Mutations in a Nanobody Designed Against Cold Shock-Like Protein CspD

The surface this nanobody covers is a sheet of strands with exposed aromatic side chains, edged by charged loops and a short helix. It belongs to the cold shock-like protein CspD from Alcanivoracaceae.

Target sequence: MATGTVKWFNNAKGYGFVRPDEGGDDLFVHYSYIQEKGYKTLYTGQSVEYELLEASKGYHAVNLKPGAVPTTRRHRTGRRREREKSALST

Starting nanobody: QLQLQESGPGLVKPSETLSLTCTVSGGSDSKDILGDSWIRQPPGKGLEWIGHIYDGVITEYNPSLENRVTISVDTSKNQFSLKLSSVTAADTAVYYCARMDIDPDSEDSEDYRGQGTLVTVSS

Predicted structure:
């Protein structure tokens, strides 16, 4: 198992990149590589564990286990979707 | 300069397998990740995504087609292929191959598409 940090992950496209802790080239991550139930996403700066897979153009981070979500986003005061509250009324 | 060309039979009989190859020429030797895909447009309808394959490793198929579709890559020939089994007249369409060149430093990609090839499913 190797470790790294999420560089970016685009939820709409379902992929992103991980920066290895050991250095070297960034690693491709597809959402299907994420070892988690339910909605699969990653956050910039999130720690991850993974297996390295050599692919045709580089390396992929597979069997990826997400770590703790970065705490720098906590100061948003917990108002996750306050401006979207009216769209949920049925 | 990167160019994609679809090739394969233009007429396929019902219940048989539609088979197409995309040949890629030109292009760069960058470290970008390649997302290879197939898209189709039935007559008088919009574009329908068929599937993707990223660097020959991970595939993602349209759920409506996933039990009939296989996308594969031949890196030695710079080609990728589509097989769609058990075709019917509903599979008549213009088929396009495409390549995304995914930059690790940006969420943007360079997208390239072939000119398309008509495949007719008919007796």

Every structure and binding effect here is inferred by computation, not observed. Numbering runs sequentially along each chain, without an antibody scheme. Each round mutates the binder's parent sequence, meaning the best design so far, and is judged against it.

Q: Binder Pro104, in CDR3, rests on target Phe17 and makes backbone hydrogen bonds to target Lys7 and Trp8. Is binding lower or higher after Pro104Trp?

A: Lower, by prediction. No reliable pose emerges, but tryptophan may be too bulky, and it lacks the ring with which proline restrains a loop.

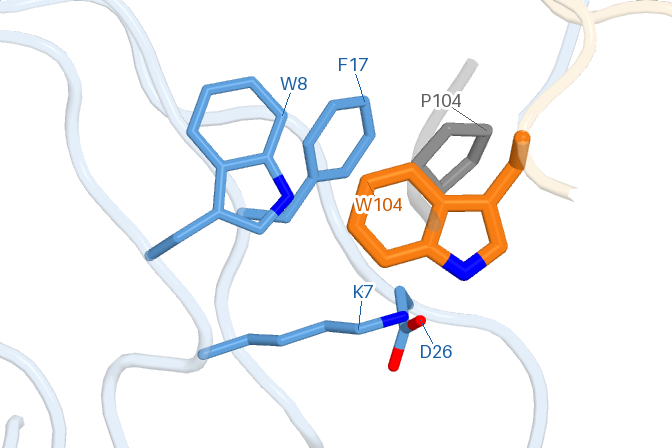
Pro104Trp is laid onto the parent's pose, with the old side chain gray, the new one orange, and target Lys7, Trp8, Phe17 and Asp26 blue. These views use one predicted model apiece and draw its polar contacts as dashes; only those that persist from model to model count as bonds in the text.

Q: Binder Asp105, in CDR3, forms a salt bridge with target Lys7 while lying near the like charge of target Asp26. Can you tell me whether Asp105Tyr damages the interface?

A: Yes, predicted binding suffers. The variant's placement is uncertain; perhaps the salt bridge is worth more than relief from the repulsion.

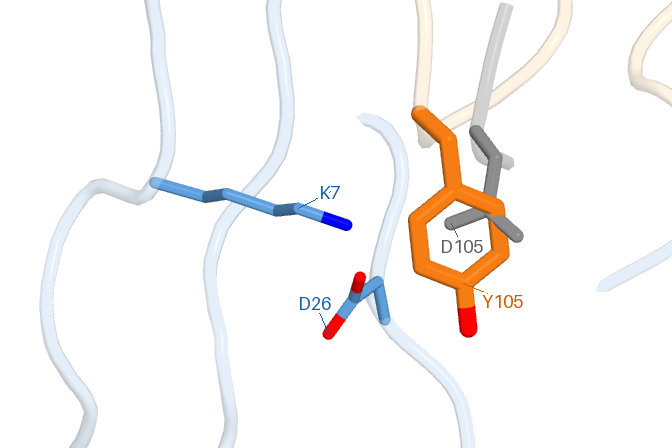
Asp105Tyr is shown with target Lys7 and Asp26.

Q: Return to binder Pro104, against target Phe17. Does Pro104Ile weaken or strengthen binding?

A: It is predicted to weaken it, leaving no trustworthy pose. Isoleucine is also nonpolar, which suggests that proline's shape or stiffness is what counts.

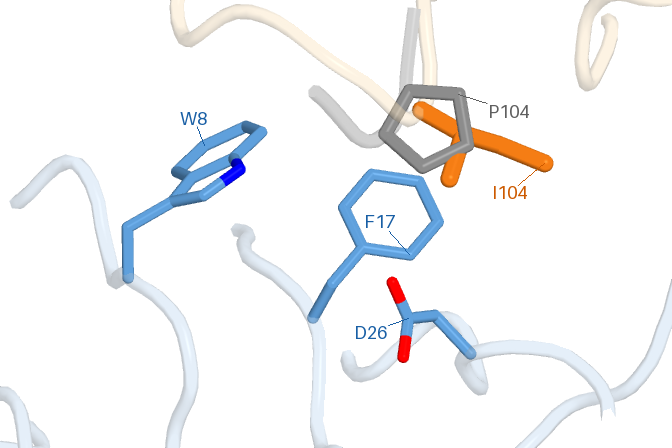
Pro104Ile is shown with target Trp8, Phe17 and Asp26.

Q: In CDR3, binder Ile102 lies against target Tyr15 and Phe17, while binder Glu107 touches target Trp8 and hydrogen-bonds to target Asn10 and, through backbone, Lys13. Do Ile102Tyr and Glu107Leu together make the association less stable?

A: Yes, the modelled association becomes less stable, with no dependable pose. Crowding by tyrosine or loss of the glutamate's polar contact could be responsible, and this round cannot separate them.

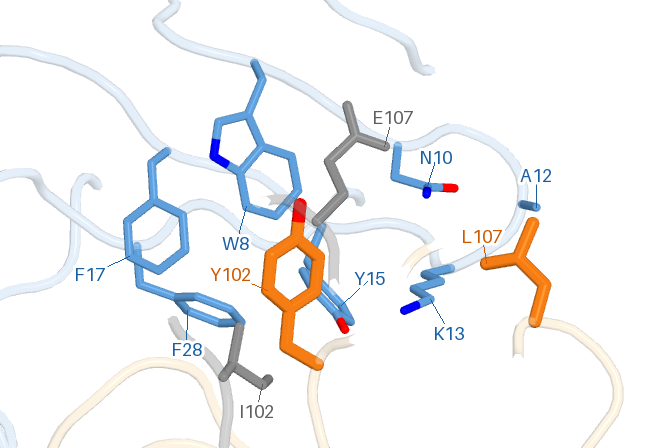
Ile102Tyr and Glu107Leu are laid onto the parent's pose near target Trp8, Asn10, Lys13, Tyr15 and Phe17.

Q: Binder Ser28, in CDR1, only grazes target Lys57. Would you expect the Ser28Asp variant to keep, gain or lose binding?

A: It is expected to keep it, and the parent sequence stays. The aspartate makes no lasting target contact, so its charge apparently goes unused.

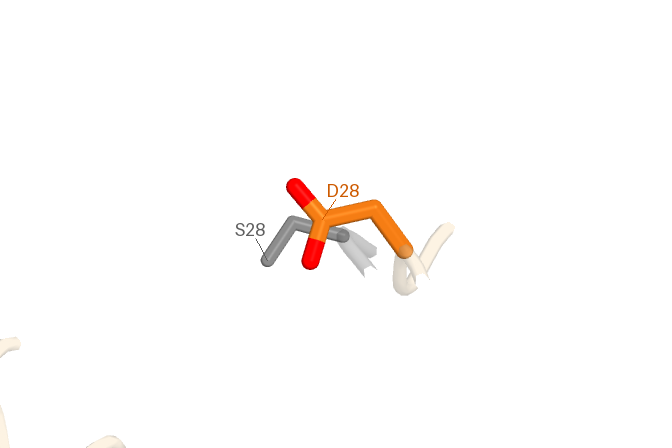
Ser28Asp is shown with the parent laid onto the new pose and no target residue close enough to draw.

Q: Binder Ile102 sits on target Tyr15 and Phe17. If Ile102Trp were adopted, would it be worth keeping?

A: No, computed binding declines with it. The complex cannot be placed with confidence, but these target rings may be particular about the shape they accept.

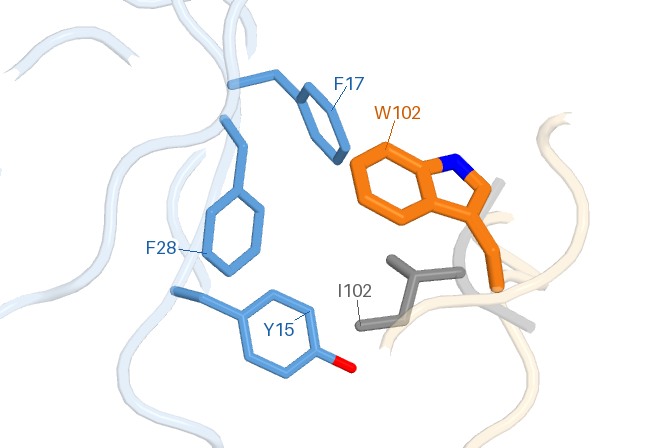
Ile102Trp is laid onto the parent's pose beside target Tyr15, Phe17 and Phe28.

Q: Binder Ser106, in CDR3, just brushes target Trp8. Is binding lower or higher after Ser106Thr?

A: Predicted binding is lower on this parent sequence, and the pose is uncertain. So faint a contact does not explain the loss.

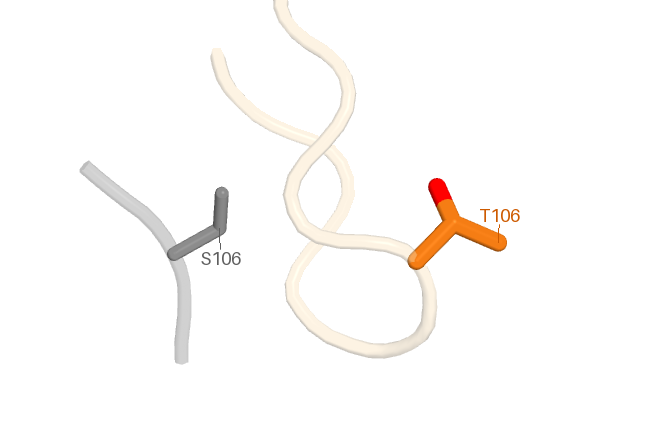
Ser106Thr is laid onto the parent's pose, with no target residue close enough to draw.

Q: Binder Ile33, in CDR1, nestles against target Phe17 and Phe28. Would you say that Ile33Tyr damages the interface?

A: Yes, binding is expected to suffer. With no reliable pose, we can only infer that a long, polar-tipped ring fits poorly where a compact branched side chain sits.

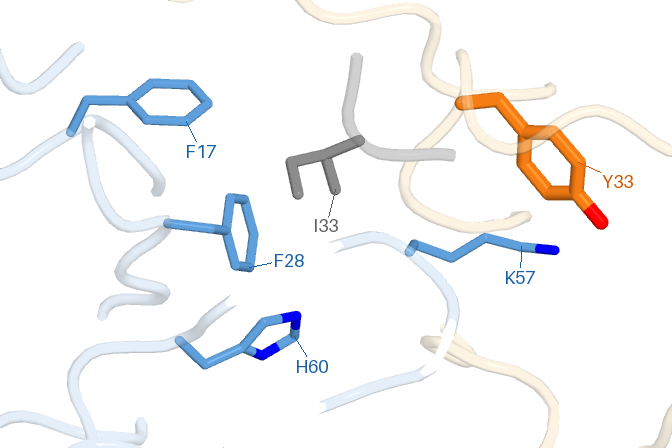
Ile33Tyr is shown with target Phe17, Phe28, Lys57 and His60.

Q: Binder Asp103, in CDR3, makes only glancing contact with target Trp8 and Phe17. Does Asp103Ser weaken or strengthen binding?

A: It strengthens predicted binding and enters the parent sequence. Serine touches those rings just as lightly, but binder Asp55 gains hydrogen bonds to the backbone of target Lys57 and Gly58, and binder Pro104 now meets target Asp26. Removing a charge beside aromatic rings may let the binder settle better.

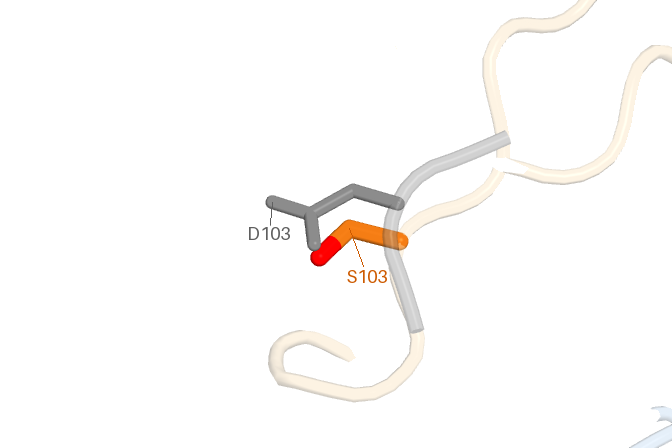
Asp103Ser is shown with no target residue close enough to draw.

Q: Binder Pro104 now touches target Phe17 and Asp26, with its backbone bonds to target Lys7 and Trp8 intact. Does Pro104Arg make the association less stable?

A: Yes, it is computed to be less stable. Arginine keeps those contacts and adds hydrogen bonds to the backbone of target Asp26 and Lys57, while binder Asp55 loses its bond to target Gly58. The new bonds presumably cannot repay the loss of proline's rigidity.

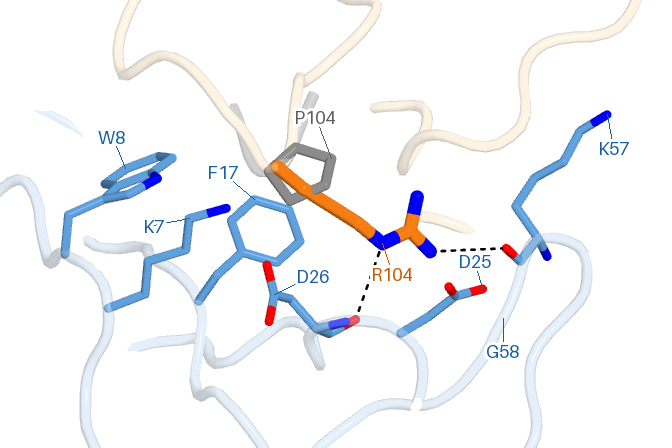
Pro104Arg is shown with target Lys7, Trp8, Phe17, Asp26 and Lys57.

Q: Consider binder Ile33 again, on target Phe17 and Phe28. Should the Ile33Val variant keep, gain or lose binding?

A: It is predicted to gain, and it becomes the parent sequence. Valine holds both rings, although binder Asp55 loses its bonds to the backbone of target Lys57 and Gly58, and binder Val57 leaves target Leu53. The smaller side chain may fit more easily, but the contacts alone do not explain the gain.

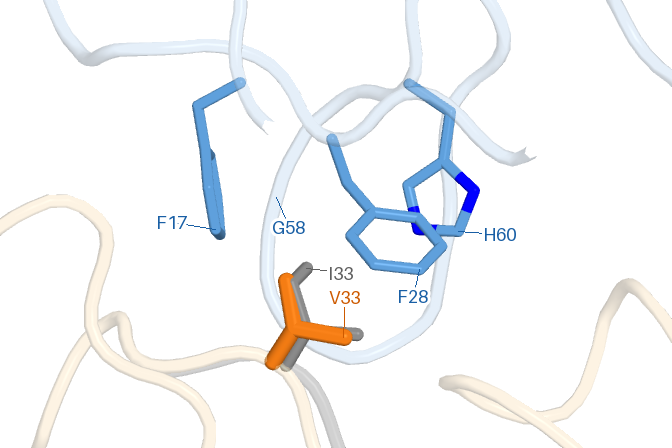
Ile33Val is shown with target Phe17, Phe28, Gly58 and His60.

Q: Binder Ser30, in CDR1, has a backbone hydrogen bond to target Lys57, and binder Ile102 still covers target Tyr15 and Phe17. If Ser30Gly and Ile102Leu were adopted together, would they be worth keeping?

A: No, predicted binding declines sharply, and no convincing pose remains. Glycine could loosen CDR1 or leucine could fit badly; the pair alone cannot tell us which.

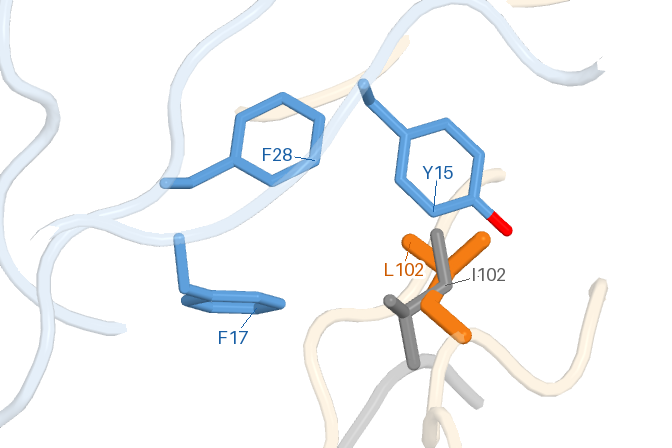
Ile102Leu, from the double mutant, is laid onto the parent's pose beside target Tyr15, Phe17 and Phe28.

Q: Now change only binder Ile102, against those same target rings. Is binding lower or higher after Ile102Leu?

A: Far lower in the prediction, again without a settled pose, so this mutation suffices for a large loss. Leucine matches isoleucine in size but branches one carbon farther from the backbone, which points to shape as the requirement.

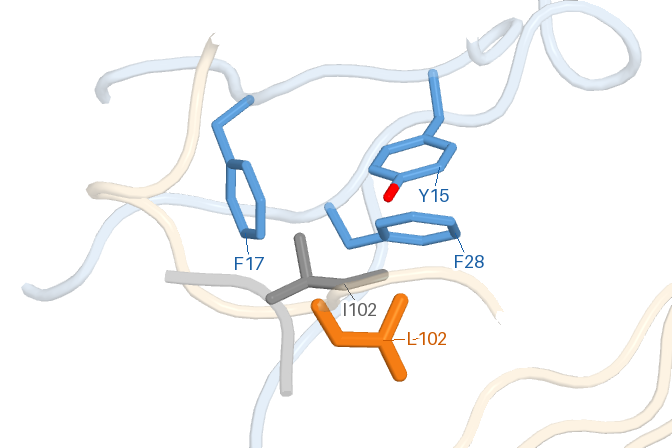
Ile102Leu is shown with target Tyr15, Phe17 and Phe28.

Q: Binder Ile58, in CDR2, leans on target His30 and on Tyr33 of the target's helix. Can you tell me whether Ile58Leu damages the interface?

A: No, it is expected to benefit binding, and it joins the parent sequence. Leucine keeps both partners, and binder Val57 regains target Leu53. Moving the branch outward may seat CDR2 more comfortably. Notice that the same exchange can have opposite effects at different sites.

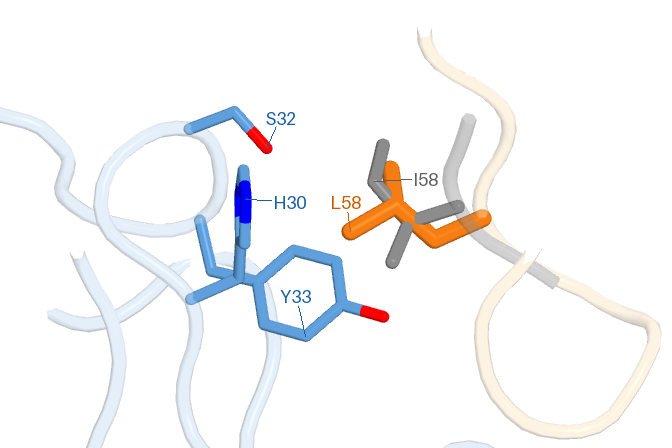
Ile58Leu is shown with target His30, Ser32 and Tyr33.

Q: Binder Tyr54, in CDR2, lies against target Phe28 and His30. Does Tyr54Ile weaken or strengthen binding?

A: Neither; modelled binding is steady, and the parent sequence retains tyrosine. Isoleucine touches only target Phe28, while binder Glu60 trades packing against target His30 for a hydrogen bond to it. Nonpolar contact with the phenylalanine may be enough here.

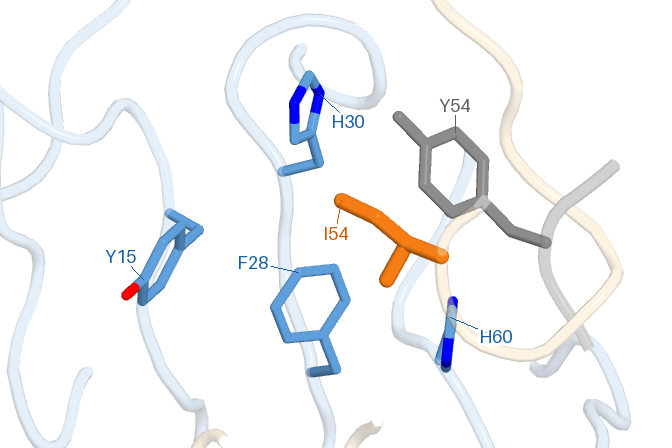
Tyr54Ile is shown with target Tyr15, Phe28, His30 and His60.

Q: With Val33 and Leu58 in the binder, its Pro104 still rests on target Phe17 and Asp26. Does Pro104Arg make this association less stable?

A: Yes, predicted stability falls. Arginine retains proline's contacts and adds a salt bridge to target Asp25, but backbone hydrogen bonds disappear between binder Ser30 and target Lys57 and between binder Glu107 and target Lys13. Proline probably supports a loop shape that matters more than the added charge pair.

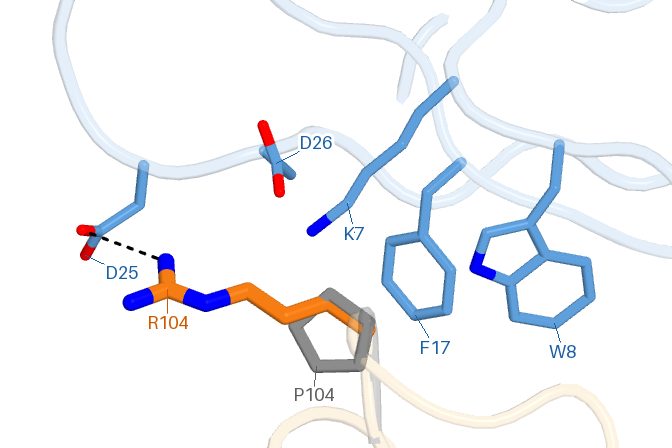
Pro104Arg is shown with target Lys7, Trp8, Phe17, Asp25 and Asp26.

Q: Binder Ser106 still skims target Trp8. On the present parent sequence, would you expect Ser106Thr to keep, gain or lose binding?

A: It is predicted to keep it, and serine stays. Threonine touches the tryptophan just as faintly, and binder Glu60 loses its packing against target His30. The contacts do not explain the difference from the earlier round, though the surrounding sequence may matter.

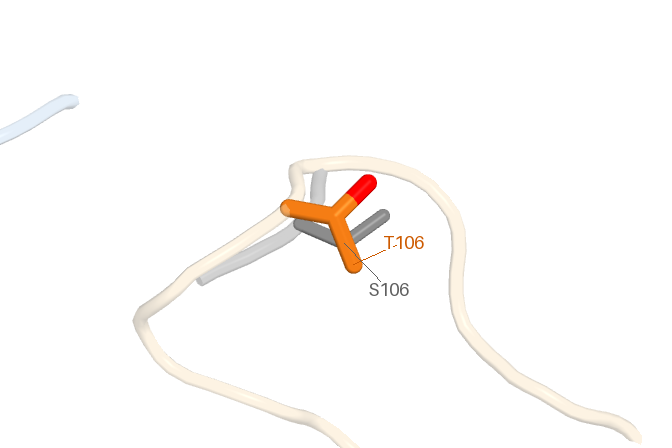
Ser106Thr is shown with no target residue close enough to draw.

Q: Neither binder Gly35, in CDR1, nor binder Met100, in CDR3, touches the target consistently. If Gly35Arg and Met100Arg were adopted together, would they be worth keeping?

A: Yes, computed binding improves, and both are carried forward. Binder Arg100 hydrogen-bonds to target Tyr15 despite the nearby positive charge of target Lys13, while binder Arg35 finds no lasting target partner. Binder Glu60 gains a hydrogen bond to target His30 and packing against target Tyr31, and binder Ser109 gains a backbone hydrogen bond to target Lys13. This wider polar network may account for the gain, but neither mutation can be credited alone.

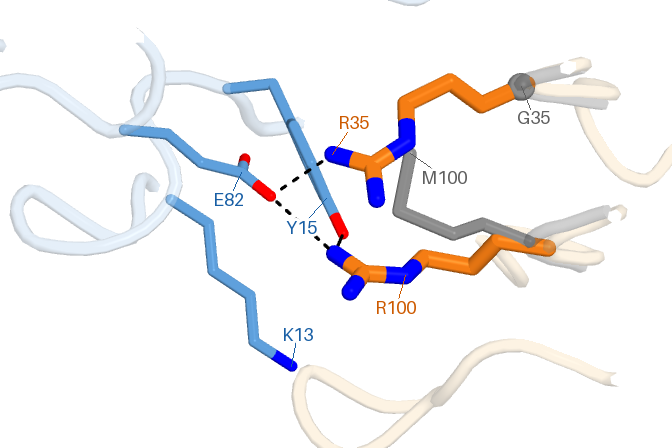
Gly35Arg and Met100Arg are shown with the parent laid onto the new pose, alongside target Lys13, Tyr15 and Glu82.

The best design overall carries Ile33Val, Gly35Arg, Ile58Leu, Met100Arg and Asp103Ser. Its predicted binding is far better than that of the starting nanobody, and its interface is modelled with confidence.

Final nanobody: QLQLQESGPGLVKPSETLSLTCTVSGGSDSKDVLRDSWIRQPPGKGLEWIGHIYDGVLTEYNPSLENRVTISVDTSKNQFSLKLSSVTAADTAVYYCARRDISPDSEDSEDYRGQGTLVTVSS

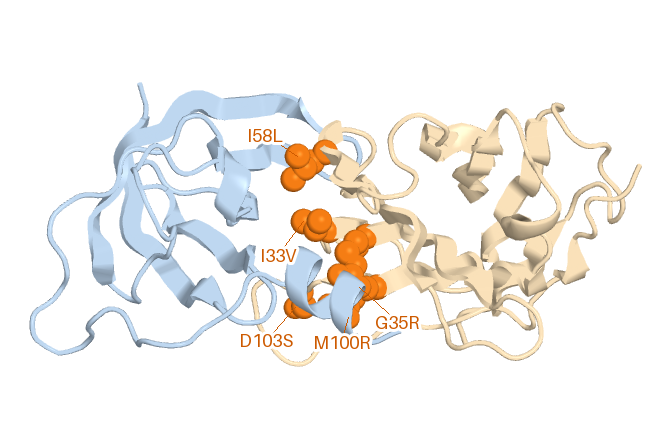
The whole final complex is shown with the target pale blue, the binder pale orange, and side chains that differ from the start as orange spheres.

So what does this target want? Over its aromatic patch of Tyr15, Phe17 and Phe28, the predictions favor compact nonpolar side chains of particular shapes: valine at binder position 33, isoleucine at 102 and proline at 104. Against target His30 and Tyr33 they favor leucine at binder position 58, while binder position 54 accepts tyrosine or isoleucine.

Around that core, they favor serine over aspartate at binder position 103, keeping binder Asp105 opposite target Lys7, and arginines at binder positions 35 and 100, tested only as a pair. They argue against large aromatics at binder positions 33, 102 and 104, against giving up Pro104 even for extra polar contacts, and most strongly against leucine in place of the binder's Ile102.